Scientist: The target is an exonuclease from Bacillota, possibly one domain of it, and the binder is a 90-residue minibinder.
Target sequence: MNYVVIDLEMCKVPKMYRNKMYKYATEIIEIGTVLLNEDFRQIATLRQYVHPEYGVLDHYISNLTGIQNVQIKNAPLLEEALKHLTNWLGDREYKIFAWSECDFAQLRREIKSKQIEDE
Starting binder, our first template: NSPISVVEFSPAGSPPSSALSSFRGLDGRPYKEGGIDVYYIDISSREALEEFLSFLRQLDEELEGTELERLRRKTQRMIRRVERELRKFQ

Computed backbone of the complex, before any changes:
């Protein structure tokens, strides 16, 4: 059994950009993933930038996180990033952990709002 | 002060992970979401906090030099939070 620790970084969605399709205040811009073996030793890491469909990365958040607008402008949308993650994980059995239920809630909201199917 | 918790995502019907289950009895109730069970594993006993701290310190070492700088920072913040909770048992 392998273990995955996942971490999300988000940008803000200004109120004027929110609509029926996406009503939330934040949007994912980075997915960090570490794959661990059963002894909690690192096997691999994957960092993916995500292009936000509704949100913007302001200078304050950019300076705080170190994430640049050019990185997220050129990044795939969430659906492609999740497909890449799934392929990266492969067929192995794994369980995913996050330090915050906010990360799970955010991922769930975006998957539903953006009509991303499967897992 | 919210309790310290870990979120685990597993296929529906799967038992919680045994590797992290040693931190707490792992009798947290699953929250079902489609074909995925979500476990909120509360870490509140002294023994569970100590085991979680040991795991976090190893993870911090494993993340050194990786591209996951932000995960490492969050891990370090969680270490400090767990240490603070452990002081309450002294």
């Amino acid at each position: 059994m392998n273990y995955v620790v996942i971490d999300l970084e988000m940008c803000k969605v200004p109120k004027m950009y929110r609509n029926k399709m996406y009503k939330y205040a934040t949007e994912i811009i980075e997915i960090g993933t570490v794959l661990l073996n059963e002894d909690f030793r690192q096997i691999a890491t994957l960092r993916q930038y995500v292009h936000p469909e509704y949100g913007v990365l302001d200078h304050y958040i950019s300076n705080l996180t170190g994430i640049q607008n050019v990185q997220i402008k050129n990044a795939p949308l969430l659906e492609e990033a999740l497909k890449h993650l799934t392929n990266w994980l492969g067929d192995r059995e794994y369980k995913i952990f996050a330090w915050s239920e906010c990360d799970f809630a955010q991922l769930r909201r975006e998957i539903k709002s953006k009509q991303i199917e499967d897992e | 002060n919210s309790p310290i918790s870990v979120v685990e995502f597993s296929p529906a019907g799967s038992p919680p992970s045994s590797a992290l289950s040693s931190f707490r009895g792992l009798d947290g109730r699953p929250y079902k979401e489609g074909g995925i069970d979500v476990y909120y594993i509360d870490i509140s006993s002294r023994e569970a906090l100590e085991e979680f701290l040991s795991f976090l310190r190893q993870l911090d070492e494993e993340l050194e030099g990786t591209e996951l700088e932000r995960l490492r920072r969050k891990t370090q913040r969680m270490i400090r939070r767990v240490e603070r909770e452990l002081r309450k048992f002294q």

Colleague: Every structure and binding outcome we discuss is computed by a structure prediction model; none of it has been measured in an assay.

Scientist: Does combining E33→N, L63→K and L71→I do anything to binding at all?

Colleague: Yes, it is predicted to weaken it. In the template, E33 on strand 2 lies against the target's F104 and R108, L63 on helix 1 against V34, and L71 on helix 2 against V5 and D7. The model finds no reliable placement for the variant, so its new contacts can't be read. K63 may contribute, by bringing charge to a nonpolar valine, but the mutations aren't separated. The template stays.

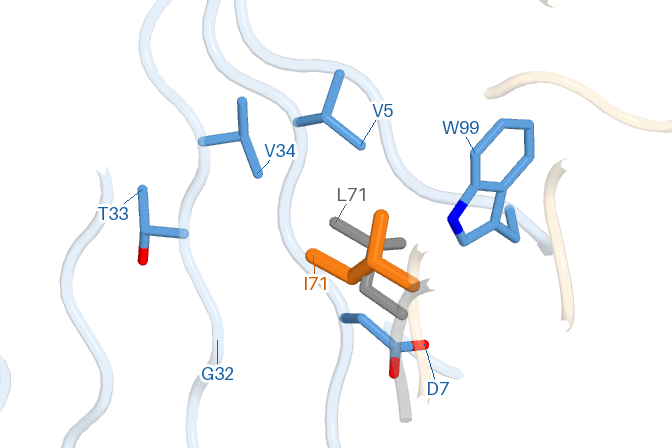
L71→I beside target residues V5, D7, G32, T33, V34 and W99, with the old side chain gray, the new one orange and the target blue. These views use one predicted model apiece and draw its polar contacts as dashes; the text follows the consensus of the predictions, so the two can differ.

Scientist: What is the expected binding outcome of E33→Q, E67→K and L71→S together?

Colleague: Probably much diminished binding. E67, in the loop after helix 1, hydrogen-bonds with the target's R47 through both its backbone and its side chain. Again the predicted placement is too uncertain to show what replaces this, or the contacts of E33 and L71. K67 would put positive charge near positive R47, a plausible part of the loss. The template is unchanged.

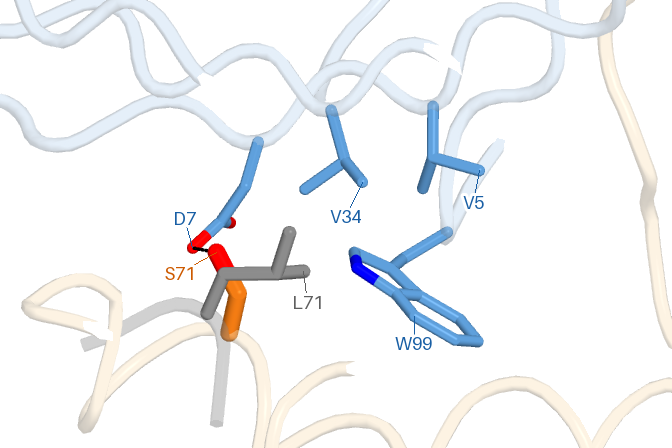
L71→S beside target residues V5, D7, V34 and W99.

Scientist: Is binding to the target preserved in the Y31→L, F55→M, L71→I variant?

Colleague: No, the prediction is that it's greatly reduced. F55 on helix 1 rests against the target's L36, F40 and W99, while Y31 on strand 2 only brushes R108. No trustworthy pose emerges for the variant. Methionine lacks the aromatic ring that F55 offers F40 and W99, which may matter, though any of the three could be responsible. The template stays.

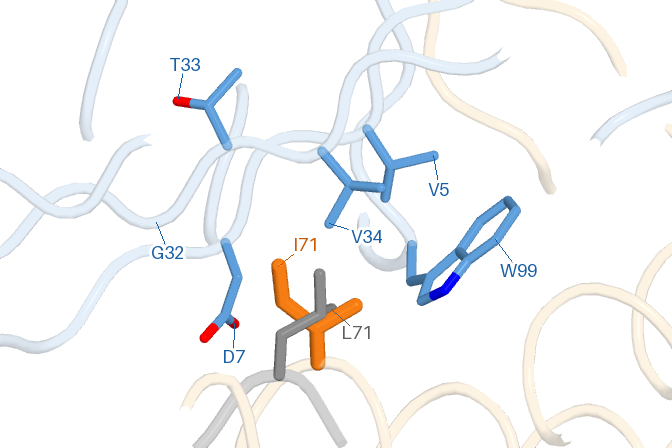
L71→I beside target residues V5, D7, G32, T33, V34 and W99.

Scientist: Evaluate the effect of E33→D, I36→W and L59→V on the affinity of the binder for the target.

Colleague: Predicted affinity increases, a plain gain. D33 forms a salt bridge with the target's R108. On strand 3, I36 had no lasting contact, whereas W36 lies against F104, perhaps helped by its large aromatic surface. V59 on helix 1 keeps W99 but trades L36 for V5. There is a cost elsewhere: E69 loses its salt bridge with R47. Credit can't be divided among the three, but D33, W36 and V59 all enter the template.

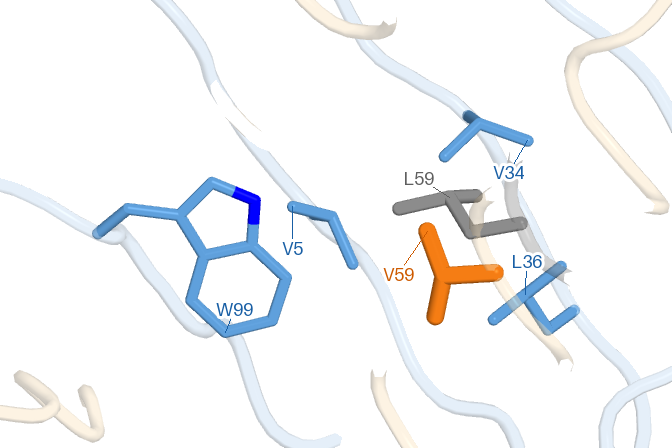
L59→V beside target residues V5, V34, L36 and W99.

Scientist: On that new template, does F9→L with F52→Y and L71→G do anything to binding at all?

Colleague: Yes, it is predicted to weaken it severely. F9 on strand 1 pairs backbone to backbone with the target's I96 and covers it with its ring; F52 on helix 1 sits against W99. The variant's pose is too uncertain to compare. G71 has no side chain with which to cover V5 and D7, a likely contributor, but the blame is shared. The template holds.

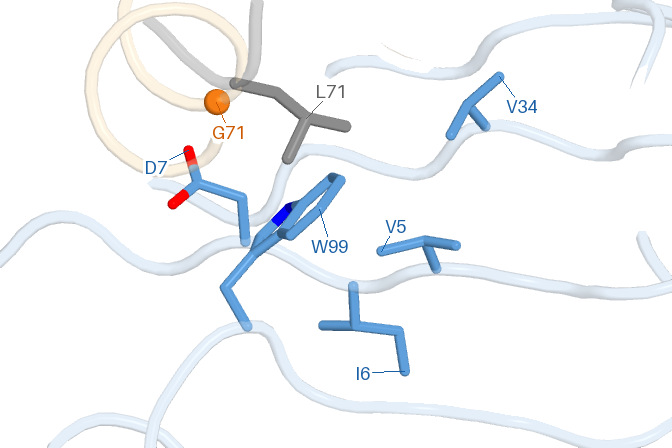
L71→G beside target residues V5, I6, D7, V34 and W99.

Scientist: What is the expected binding outcome of F9→Y, E67→Y and L68→R?

Colleague: Probably far weaker binding. L68, in the loop beside E67, nestles against the target's G32, T33, V34 and T45. R68 would bring charge to that uncharged patch, which may hurt. The model gives no dependable pose, so neither that nor the fate of the F9 and E67 contacts can be checked. The template is kept.

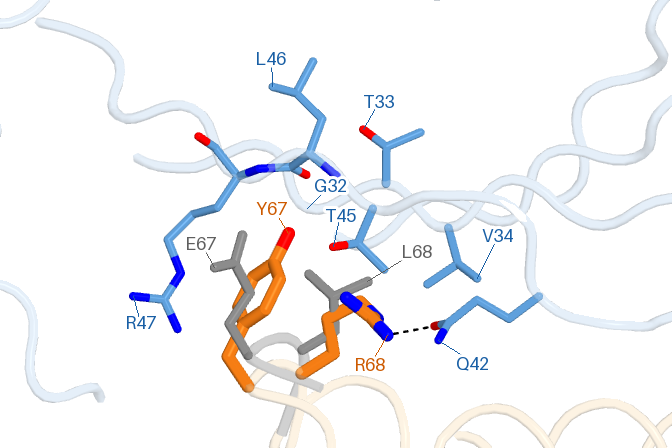
L68→R and E67→Y beside target residues G32, T33, V34, Q42, T45, L46 and R47.

Scientist: Is binding preserved in the L56→F, E62→P, E67→Q variant?

Colleague: No, it's predicted to be reduced. On helix 1, F56 still meets the target's W99, as L56 did. E62 had a salt bridge with R41 and hydrogen bonds with Q42; P62 keeps only contact with Q42. Q67 still hydrogen-bonds to R47, but the bonds involving backbone are gone. Proline's lack of charge at 62 may explain part of the loss. The template stands.

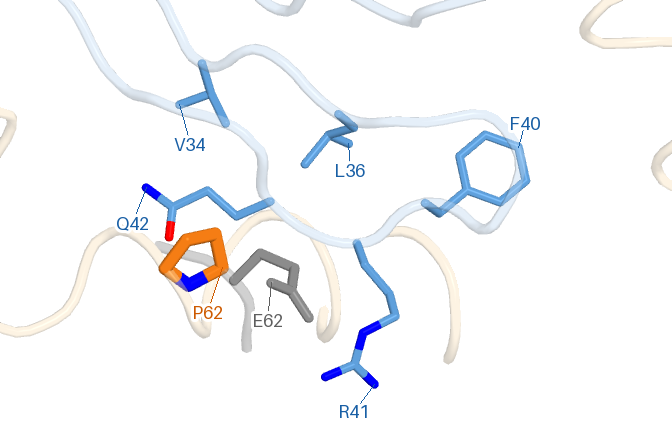
E62→P beside target residues V34, L36, F40, R41 and Q42.

Scientist: Evaluate the effect of P15→Y, V38→I and L71→K on affinity.

Colleague: Predicted affinity decreases sharply. K71 gains salt bridges with the target's D7, E9 and E30, and I38 on strand 3 keeps V38's contact with F104. But Y15, in a loop, loses P15's backbone hydrogen bond to K95 and touches nothing. V7's backbone pairing with A98 also disappears. Those losses may outweigh the new charge pairs, though the mutations aren't isolated. The template is unchanged.

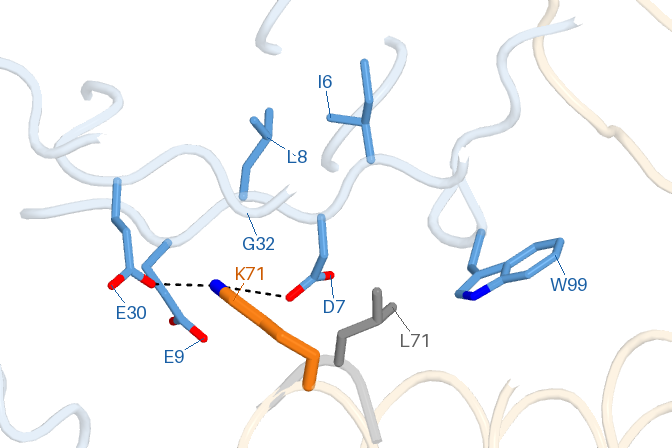
L71→K beside target residues I6, D7, L8, E9, E30, G32 and W99.

Scientist: Does S5→T with T66→V and R70→K do anything to binding at all?

Colleague: Yes, the prediction is that it weakens it. T5 on strand 1 still touches the target's E101, and V66 in the loop still touches T45. On helix 2, R70 has salt bridges with D7, E9 and E30; K70 keeps only the one with E9. Lysine's smaller charged group may serve fewer partners. The unmutated E67 also loses R47, so position 70 can't take all the blame. The template stays.

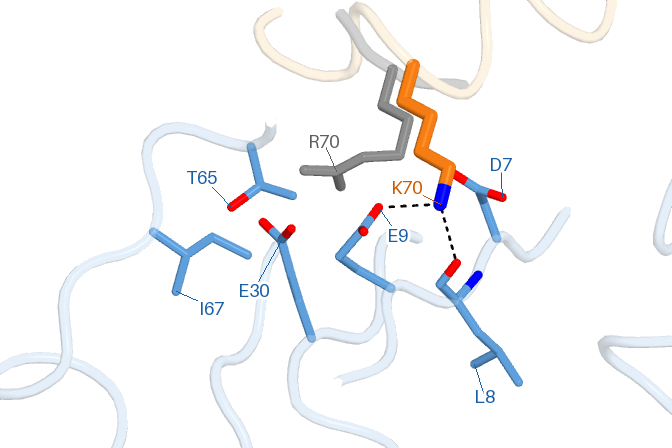
R70→K beside target residues D7, L8, E9, E30, T65 and I67.

Scientist: What is the expected binding outcome of W36→R, E62→Y and L71→F?

Colleague: Probably diminished binding. R36 still touches the target's F104 and adds a salt bridge with E101. F71 spreads over V5, I6, D7, G32, T33, V34 and W99. Y62, however, leaves R41 and Q42 for I43; being uncharged, it can't replace E62's salt bridge, one possible reason for the loss. The whole pose also shifts, so this isn't a clean comparison. The template is retained.

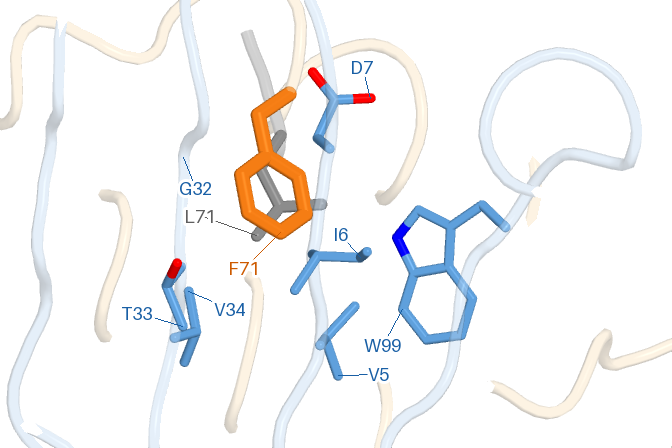
L71→F beside target residues V5, I6, D7, G32, T33, V34 and W99.

Scientist: Is binding preserved in the V6→I, Y31→E, L71→V variant?

Colleague: No, it's predicted to be reduced. I6 on strand 1 keeps V6's contact with the target's F97, and position 31 has no lasting contact before or after. V71 still meets D7 but loses V5, perhaps because valine is smaller than leucine. Such modest changes don't fully explain the result. The template remains.

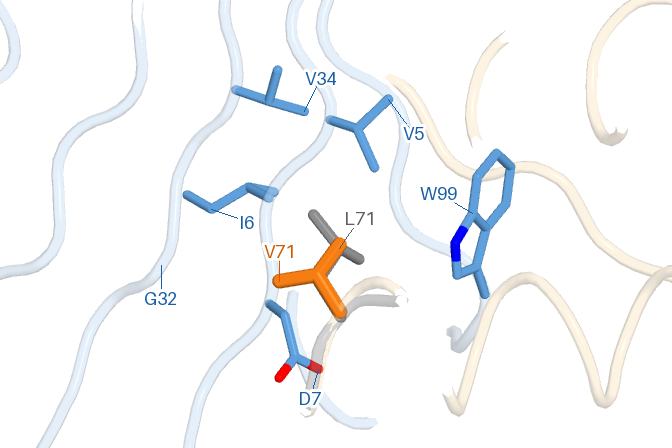
L71→V beside target residues V5, I6, D7, G32, V34 and W99.

Scientist: Evaluate the effect of S14→F, Y40→I and Q58→R on affinity.

Colleague: Predicted affinity increases by a large margin. S14, in a loop, touched nothing; F14 lies against the target's E93 and Y94, where its aromatic ring may help. I40 on strand 3 gives up Y40's hydrogen bond to E101 but keeps contact. On helix 1, R58 still touches F40 and adds a side-chain hydrogen bond to D39's backbone, despite positive R41 nearby. The unmutated F9 also reaches I6 and L107. The three mutations' shares are unknown; all join the template.

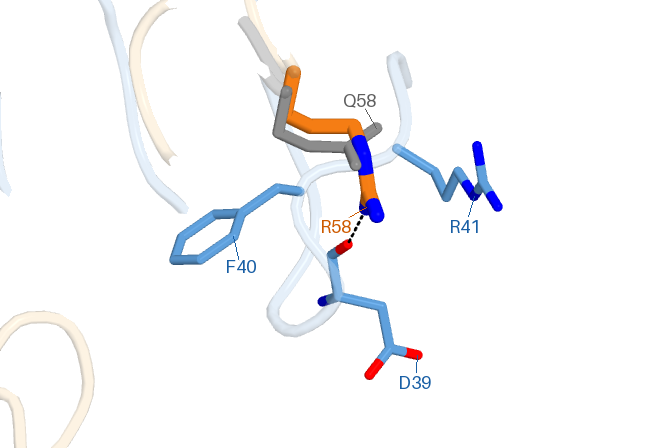
Q58→R beside target residues D39, F40 and R41.

Scientist: With those included, does F14→R plus E67→D and M78→E do anything to binding at all?

Colleague: Yes, it is predicted to weaken it severely. R14 gains a salt bridge with the target's E93 but loses Y94. D67 still touches R47, though E67's hydrogen bond to T45 is gone. On helix 2, E78 stays against W99, now placing charge beside an aromatic ring, which may be unfavorable. F9 also loses I6 and L107. No single mutation can be blamed, and the template stays.

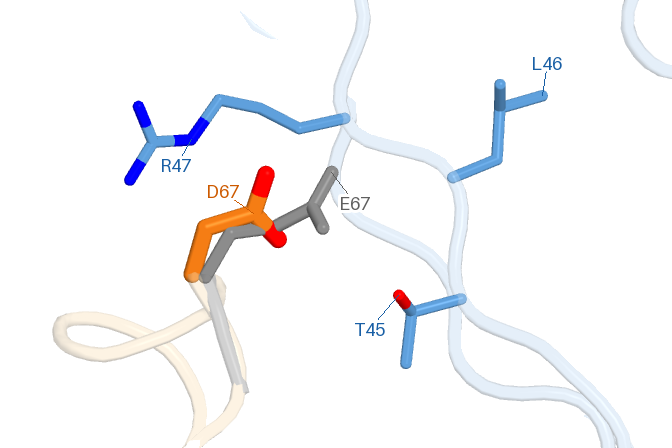
E67→D beside target residues T45, L46 and R47.

Scientist: What is the expected binding outcome of V6→L, S17→F and R70→L?

Colleague: Probably diminished binding. L6 touches the target's F97 as well as W99. F17, in a loop, reaches F40 and F97 but drops S17's hydrogen bond to Y3. L70 keeps E9 and T65 but, lacking charge, can't maintain R70's salt bridge with E30, a likely part of the loss. The mutations remain entangled. The template is unchanged.

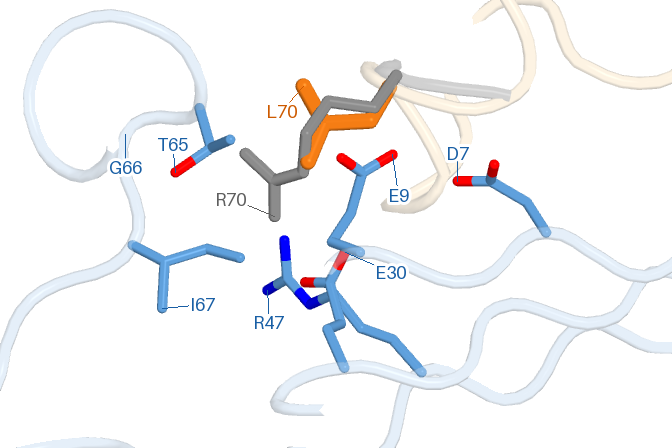
R70→L beside target residues D7, E9, E30, R47, T65, G66 and I67.

Scientist: Is binding preserved in the E8→I, L56→N, L63→I variant?

Colleague: No, it's predicted to be reduced. Yet each new side chain keeps its predecessor's neighbors: I8 on strand 1 has the target's K95 and F97, N56 has W99, and I63 has V34. Polar N56 may suit W99 less well than leucine, but the contacts don't settle the matter. The template stands.

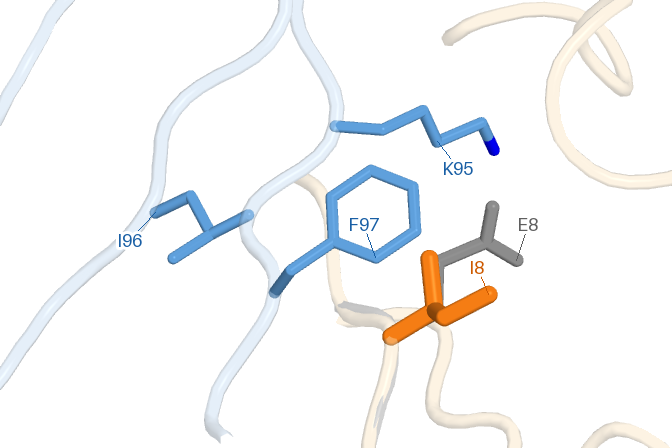
E8→I beside target residues K95, I96 and F97.

Scientist: Evaluate the effect of L20→S, I40→L and F52→M on affinity.

Colleague: Predicted affinity decreases sharply. L20, in a loop, covers the target's F40 and F97; S20 touches nothing, plausibly because it is small and polar. L40 loses I40's contact with E101, while M52 keeps W99. W36 gains F104 and L107, but evidently without rescuing the variant. The combination leaves the cause open, and the template is kept.

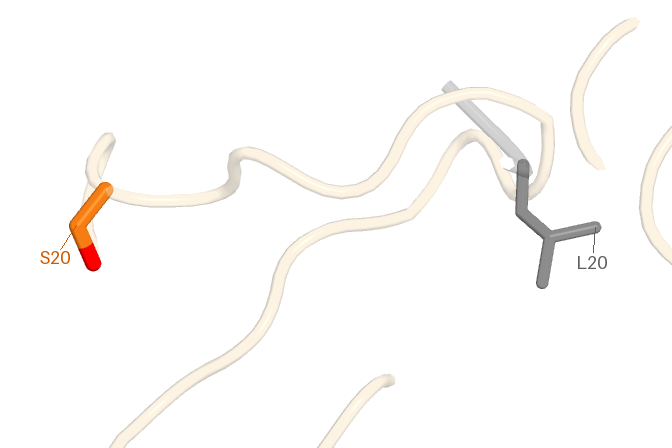
L20→S with the old binder laid onto the new pose; no target residue is close enough to be drawn.

Scientist: Does G34→W with E62→R and L71→F do anything to binding at all?

Colleague: Yes, it is predicted to weaken it severely. W34, in a loop, gains the target's F104, R108, I111 and D118, and F71 again spreads widely. But R62 loses the salt bridge with R41; two positive charges can't form one, which may offset those gains. The separate effects are unknown. The template stays.

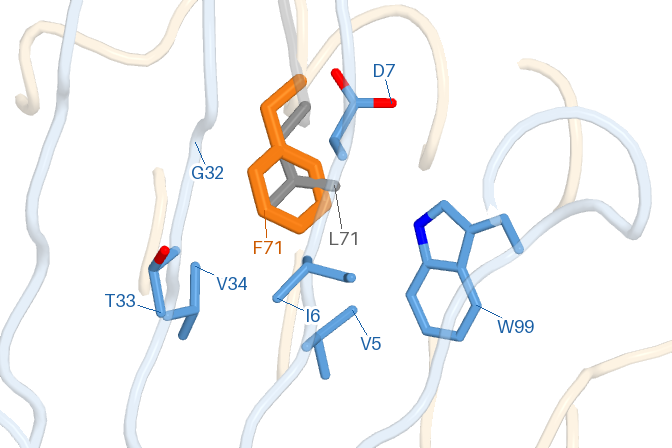
L71→F beside target residues V5, I6, D7, G32, T33, V34 and W99.

Scientist: Which design is best overall, then?

Colleague: The template carrying D33, W36, V59, F14, I40 and R58, predicted to bind far better than the start.
Best design: NSPISVVEFSPAGFPPSSALSSFRGLDGRPYKDGGWDVYIIDISSREALEEFLSFLRRVDEELEGTELERLRRKTQRMIRRVERELRKFQ

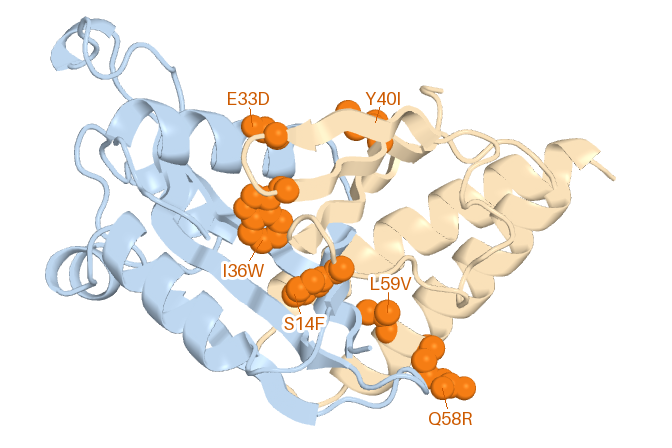
The whole complex, target pale blue and binder pale orange, with the side chains that differ from the start as orange spheres.

Scientist: What does this target want from a binder?

Colleague: The predictions favor a greasy, partly aromatic face framed by well-placed charges. F9 covers the target's I6, I96, F104 and L107; F52, F55 and L56 gather at W99; L20 covers F40 and F97. F14 beside Y94 and W36 on strand 3 belong to the improved combinations.

L71 deserves caution: every replacement tried, whether smaller, polar, charged or aromatic, came in a weaker variant, though never alone. Leucine is the safest choice, and F71 shows that more contact needn't mean better predicted binding.

Among charges, the predictions favor E62 facing R41, E67 near R47, R70 reaching E30, and D33 facing R108 and K112. K74, untested here, bridges D7 and E9. R58 seems tolerated near R41, with D39's backbone as a partner.

Avoid proline, tyrosine or arginine at 62, charge at 68, and serine at 20. Keep the backbone pairing of V7 with A98 and F9 with I96. These are leanings, since every mutation was tried in company.